Researcher: What is the target?

Modeller: ArsD, the arsenical resistance operon trans-acting repressor from Methanocorpusculum, possibly just one domain of it.

Researcher: The target sequence is MSSMCLYEAKDPDTTHPEYIRITELIEKLKPKGILIERARYDTNPNVARLISLNGEKILPAVVVNNFIMITGRYPTDEEVRQILHVSDSLIERKTHCCCCCIPGYECDE

Our starting binder, a 73-residue minibinder, is NNLSSKELLEIIQKIIDEMREEFKDHKIMMQILEGIQEMADRLKKEGTKAEIEEFLKNLLILRIFAARQYKHN

Folding the sequences together gives this model.
Amino acid sequence: MSSMCLYEAKDPDTTHPEYIRITELIEKLKPKGILIERARYDTNPNVARLISLNGEKILPAVVVNNFIMITGRYPTDEEVRQILHVSDSLIERKTHCCCCCIPGYECDE
Amino acid sequence: NNLSSKELLEIIQKIIDEMREEFKDHKIMMQILEGIQEMADRLKKEGTKAEIEEFLKNLLILRIFAARQYKHN
């Protein structure tokens, strides 16, 4: 299973609009069964190595299956959707529903 | 069609080599690619086909994100 993990500084600025936005997105995704982990930078050796080489400017960092996908900023909502969508592409969901707004019609799933 | 593990690994290595050239002036991305090469080397020795396919998928995603972050700055 693909995992997405957000690595942050030890004391992130919780009043920053980007921090608030990503926190709200993570909470919105939880009831849908989509979990984005938040972790301290020193719990991933590849992230810690980048910090030792470059300083904390590489945080926040987004890691998916040990790939460091984003450094130095929070992901956009679209980037999160792109990461999660591709991660699910090998799991064939049933049919693609093309519901119509036709009077009297209901989309069968 | 279904590619073999060997063919997928060859594609992976080609993409890594292309990214090294694309991002040769970007220190952080080159450091990330060093870690990616180490993971690819482990896949060559002991990776299942499914793991290799997932690796390639994530590598392609990384290439897109790296292009956005380092080529538009």

Where does it sit?

Modeller: Its second and third helices lie against the target's hydrophobic strand residues F67 to I70 and the neighbouring helices, which carry L50 and I83. All structures and binding effects here are judgements from computed models, not measurements.

Researcher: The first candidate swaps binder L to R at position 62 and Y to F at 70. Is binding increased, decreased or unchanged?

Modeller: Decreased, by prediction. Like leucine, R62 rests on target F67 and M69, and it adds a hydrogen bond to the target's I68 backbone. A charge may be costly among such nonpolar neighbours. Position 70 hardly meets the target either way.

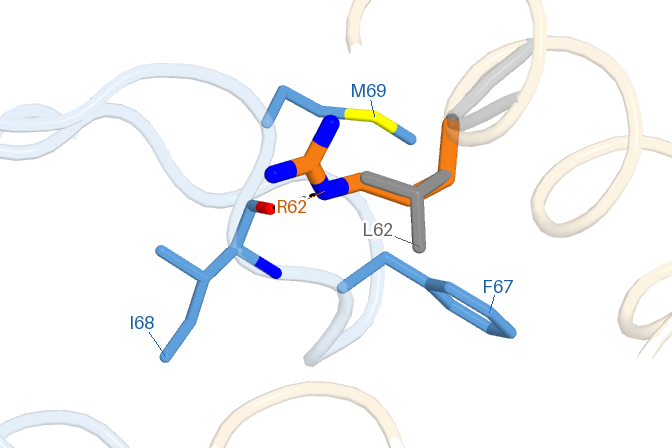
L to R at 62 by target F67, I68 and M69, with the old side chain gray, the new orange and the target blue. Dashes in these pictures mark polar contacts in a single prediction; the text goes by what most predictions agree on, which may be fewer bonds.

Researcher: Do I to R at 28 and Y to W at 70 affect binding?

Modeller: They seem to: predicted binding weakens sharply. Binder I28 lay against target N54 and I58, but the variant cannot be placed reliably, so contacts offer no explanation.

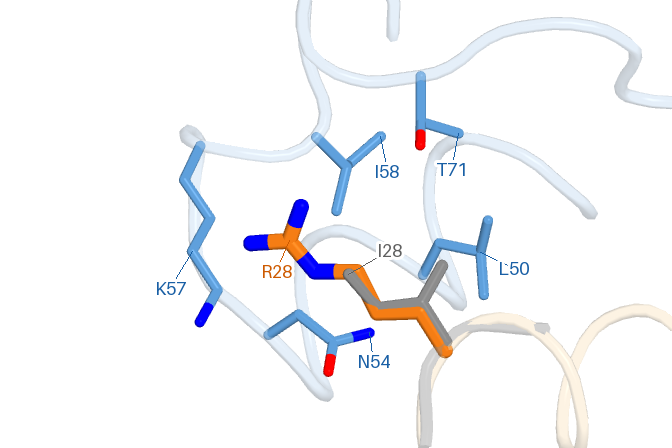
I to R at 28, overlaid on the earlier pose, near target N54 and I58.

Researcher: Do K to A at 57 and R to L at 68 favour binding or disfavour it?

Modeller: Neither, the model suggests. Binder position 57 trades target V86 and S89 for L90 and I91, while 68 gives up its hydrogen bond to target Q82. Neither long, charged side chain looks essential.

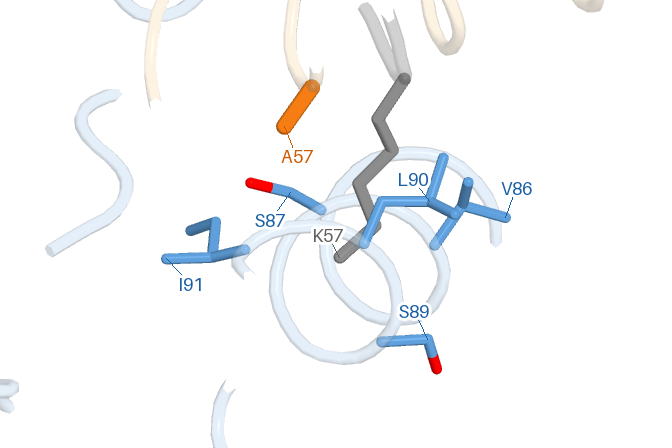
K to A at 57 with target V86, S89, L90 and I91.

Researcher: Is binding preserved with N to H at 2 and F to L at 65?

Modeller: Yes, essentially preserved in the prediction. Binder L65 covers the same target residues as phenylalanine, M69, I70, E79 and I83, so a ring appears optional. Position 2 has no lasting target contact.

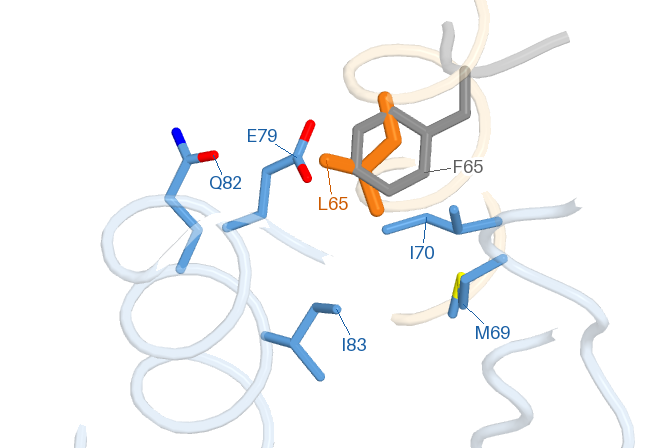
F to L at 65 among target M69, I70, E79 and I83.

Researcher: Could Q to R at 31 and L to M at 62 weaken the interaction?

Modeller: Yes, they are predicted to. Binder R31 keeps target L53 but loses L50 and glutamine's hydrogen bond to N54. Binder M62 retains leucine's partners, which points tentatively to the arginine.

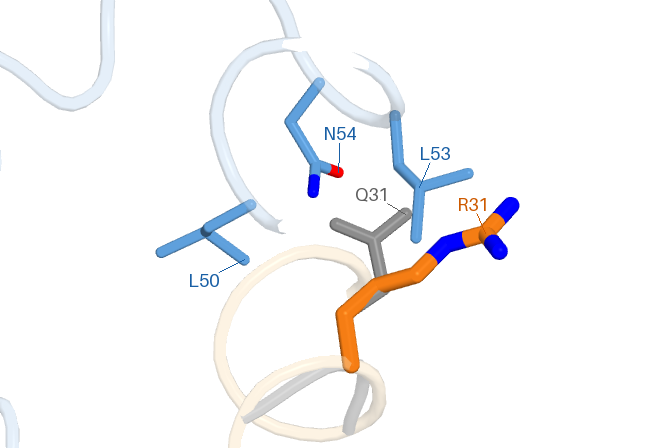
Q to R at 31 beside target L50, L53 and N54.

Researcher: Would Q to W at 31 and K to P at 57 hurt the binder's grip?

Modeller: No, predicted binding holds steady. Binder P57 shifts to target L90. W31 loses the same target contacts arginine did, so those losses alone probably don't explain the previous result.

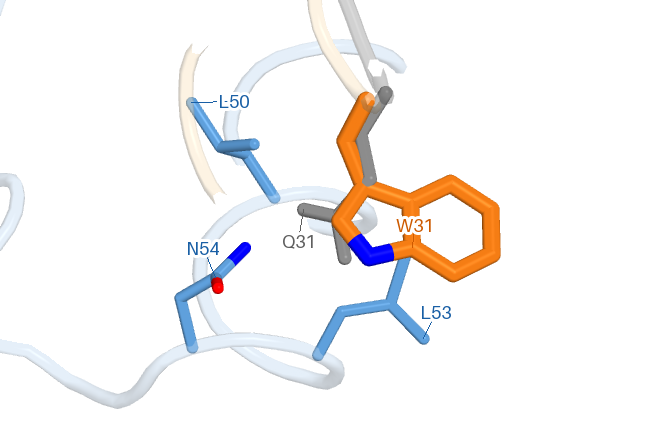
Q to W at 31 beside target L50, L53 and N54.

Researcher: How would you classify binding with G to I at 35 and L to V at 43?

Modeller: Predicted to increase, so this replaces the starting design as the running best. Glycine only grazed target R49, whereas I35 nestles against N46, R49 and L50. It plausibly fills a gap, and should suit a helix better than glycine. Binder position 43 stays off the interface, though its contribution isn't tested separately.

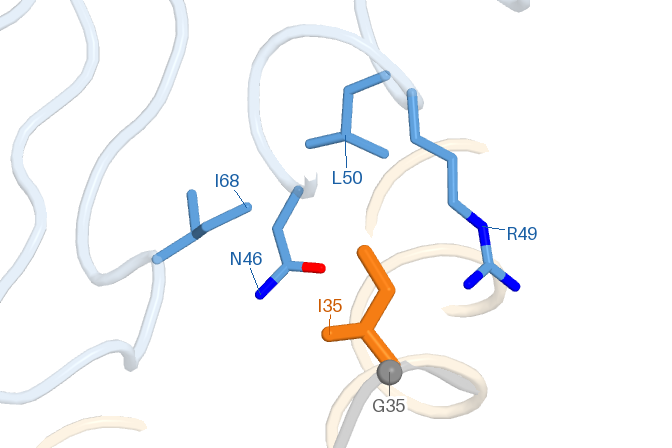
G to I at 35 against target N46, R49 and L50.

Researcher: On that background, do N to T at 58, I to M at 61 and Q to E at 69 affect binding?

Modeller: They seem to: modelled binding improves, and all three carry into the new running best. Binder T58 keeps a hydrogen bond to target N65 and exchanges M69 for V64. The longer, flexible M61 adds target V64 and I83 to M69 and V86. E69 trades a hydrogen bond to the target's T71 backbone for a salt bridge with R73. Better hydrophobic filling and charge pairing could both contribute.

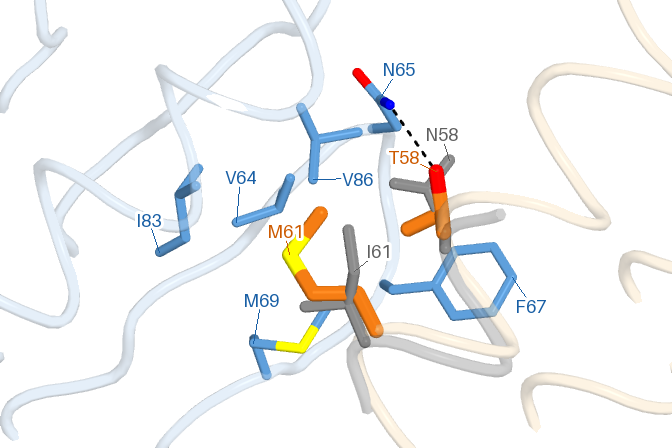
N to T at 58 and I to M at 61 with target V64, N65, M69 and I83.

Researcher: Do L to I at 62 and F to Y at 65 favour binding?

Modeller: They are predicted to disfavour it strongly. Binder I62 adds target F67 to M69, but Y65 loses target I70 and I83. Its hydroxyl may fit this largely nonpolar patch poorly, and isoleucine's branching could also matter.

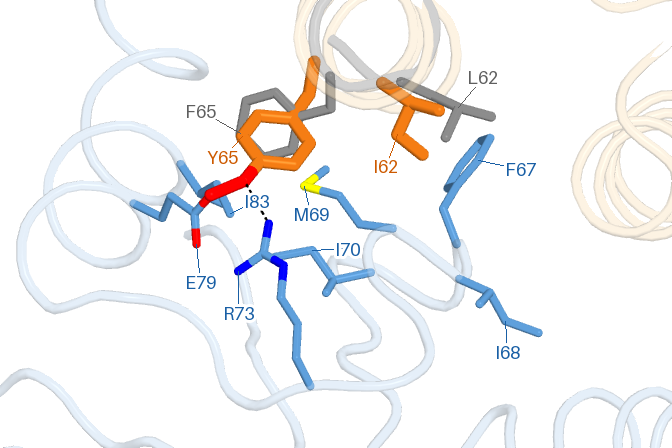
L to I at 62 and F to Y at 65 near target F67, M69, I70 and I83.

Researcher: Is binding preserved with E to Q at 34, F to Y at 65 and E to D at 69?

Modeller: No, the prediction is reduced. Binder Q34 forfeits a salt bridge to target R49, while D69 keeps the one to R73. Y65 hydrogen-bonds to target Q82 but again loses I70, making tyrosine a recurring suspect.

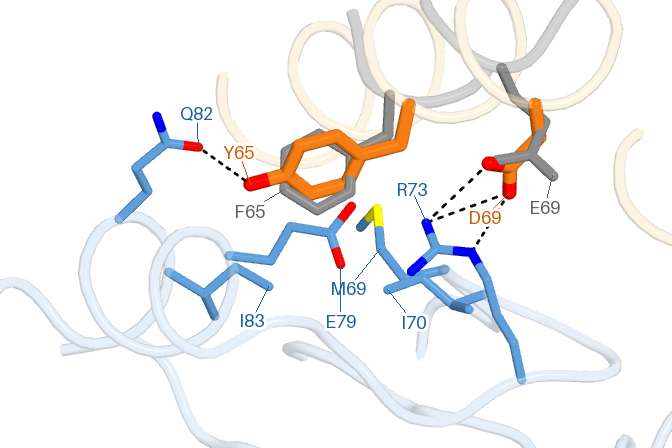
F to Y at 65 and E to D at 69 near target I70, R73 and Q82.

Researcher: Could I to Y at 35 and E to L at 54 weaken the interaction?

Modeller: Yes, the model says they likely do. Binder Y35 keeps target N46 but leaves R49 and L50, perhaps because its ring is too bulky. Leucine at 54 cannot make glutamate's hydrogen bonds to target S2 and N65.

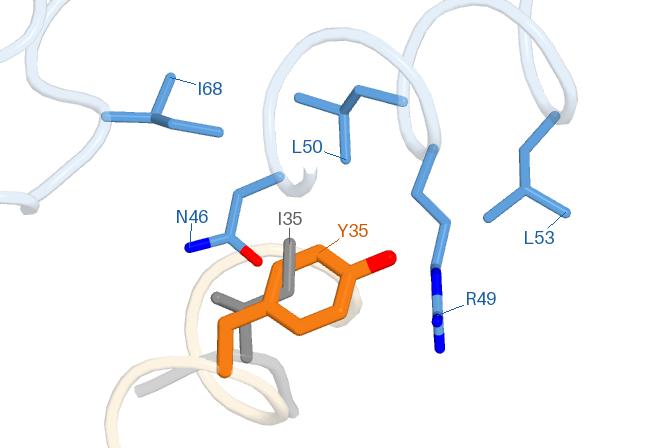
I to Y at 35 by target N46, R49 and L50.

Researcher: Would Q to R at 31, I to L at 32 and E to N at 69 hurt the grip?

Modeller: Yes, predicted binding weakens greatly. Binder R31 loses the hydrogen bond to target N54, and neutral N69 reduces the R73 salt bridge to a hydrogen bond. Binder L32 still touches target L50 and I68. The bridge from binder E34 to target R49 also goes, so several losses may add up.

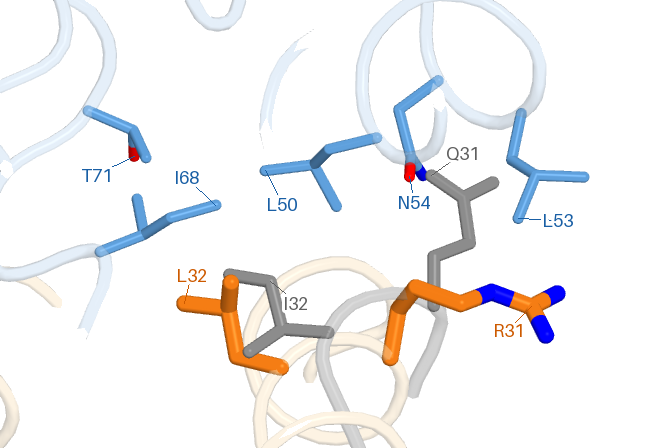
Q to R at 31 and I to L at 32 with target L50, N54 and I68.

Researcher: How does binding change with M to R at 39, T to S at 58 and L to A at 62?

Modeller: It is expected to decrease. Binder R39 gains hydrogen bonds to the target backbone at N65 and N66. S58 keeps its own bond to target N65 but loses V64, and A62 offers target M69 less surface. Thinner packing may outweigh the new bonds.

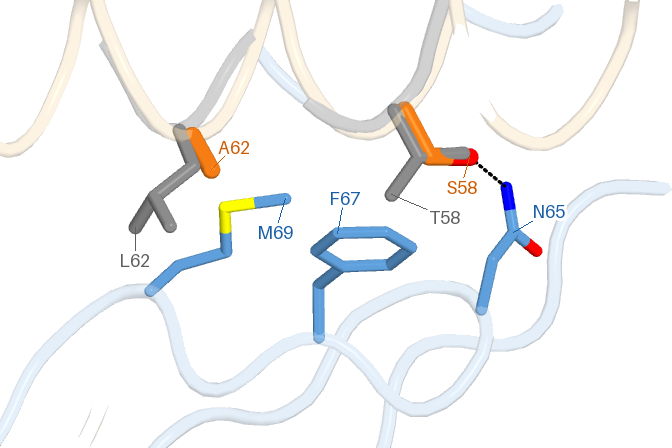
T to S at 58 and L to A at 62 near target N65, F67 and M69.

Researcher: Do Q to E at 31 and L to T at 62 affect binding?

Modeller: They don't appear to in the model. Binder E31 drops target L50 but keeps L53 and the N54 hydrogen bond, while T62 merely brushes target M69 and its neighbours. New hydrogen bonds from binder K27 to target L53's backbone and N54 may compensate.

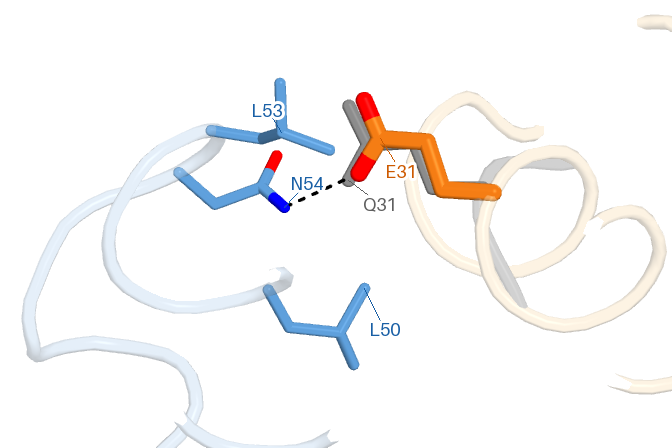
Q to E at 31 beside target L50, L53 and N54.

Researcher: Do I to Y at 32 and T to Q at 58 favour or disfavour binding?

Modeller: They heavily disfavour predicted binding. Binder Y32 adds a hydrogen bond to the target's I68 backbone, but Q58 loses target V64 and the N65 hydrogen bond. Binder F65 also slips off target M69, suggesting that the larger side chains disturb the fit.

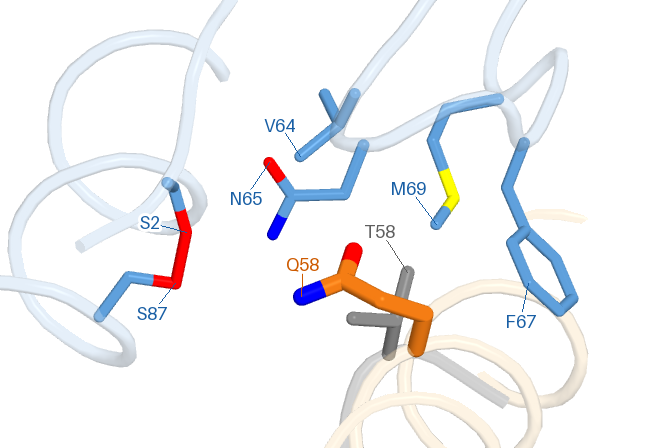
T to Q at 58 near target V64, N65, F67 and M69.

Researcher: Is binding preserved with I to F at 28 and L to F at 59?

Modeller: Yes, essentially, by prediction. Binder F28 reaches beyond target N54 to L50, I58 and T71, while F59 stays on target F67. Both rings seem to fit, yet the extra contact brings no clear gain.

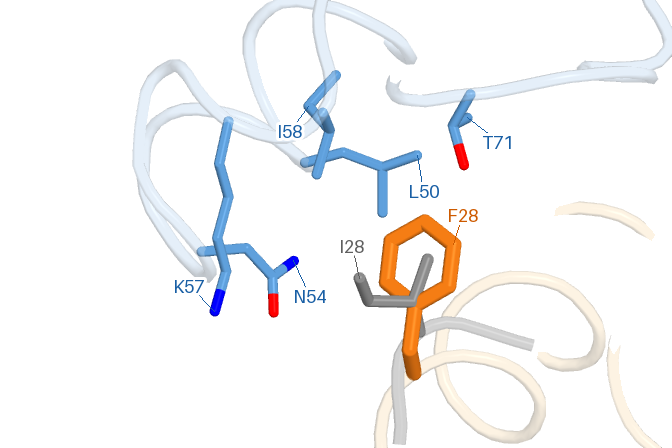
I to F at 28 among target L50, N54, I58 and T71.

Researcher: Could E to Q at 34 and I to V at 36 weaken the interaction?

Modeller: Unlikely; predicted binding stays similar. The smaller V36 still meets target F67. Binder Q34 loses the salt bridge to target R49, so that pairing looks dispensable.

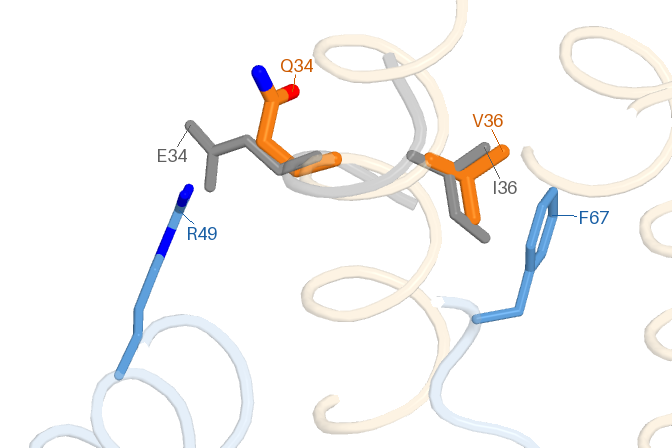
E to Q at 34 and I to V at 36 with target R49 and F67.

Researcher: Would E to Y at 34 and I to W at 36 hurt the grip?

Modeller: Yes, modelled binding falls steeply. Binder Y34 loses that same bridge, while W36 extends from target F67 to M69. Binder I35 lets go of target R49, and T58 loses V64 and its N65 hydrogen bond. Tryptophan's bulk may be prising the surfaces apart.

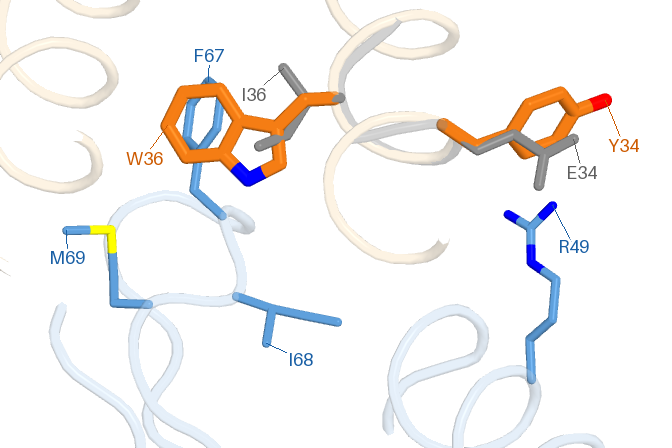
E to Y at 34 and I to W at 36 near target R49, F67 and M69.

Researcher: Which design is best overall?

Modeller: The one carrying I35, V43, T58, M61 and E69. It is predicted to bind far better than the start, with a confidently modelled interface. Its sequence is NNLSSKELLEIIQKIIDEMREEFKDHKIMMQILEIIQEMADRVKKEGTKAEIEEFLKTLLMLRIFAAREYKHN

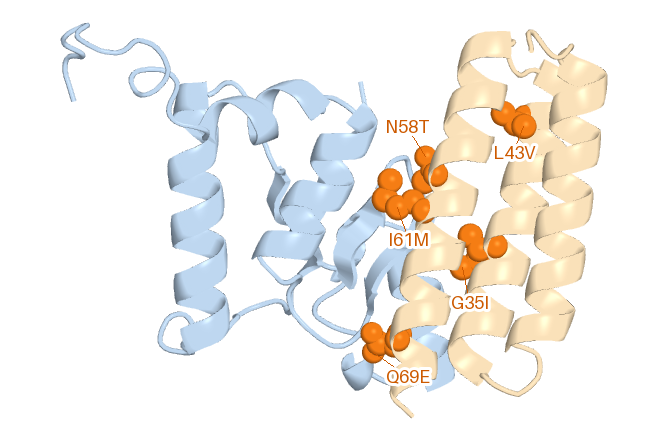
The final complex, target pale blue and binder pale orange, with changed side chains as orange spheres.

Researcher: So what does this target want from a binder?

Modeller: The predictions favour closely fitted hydrophobic side chains with polar partners around them. On the binder's second helix, that means isoleucine at 32 and 35 against target L50, and isoleucine or valine at 36 against F67. On the third, they favour threonine at 58 for target V64 and N65, methionine at 61 and phenylalanine or leucine at 65 for target M69 and I83, and glutamate at 69 opposite target R73.

They argue against binder arginine at 28, 31 or 62, tyrosine at 32, 35 or 65, tryptophan at 36, and serine or glutamine at 58. Those swaps all came with others, so each warning is an inference. An added hydrogen bond seems a poor trade when it disturbs the surrounding packing.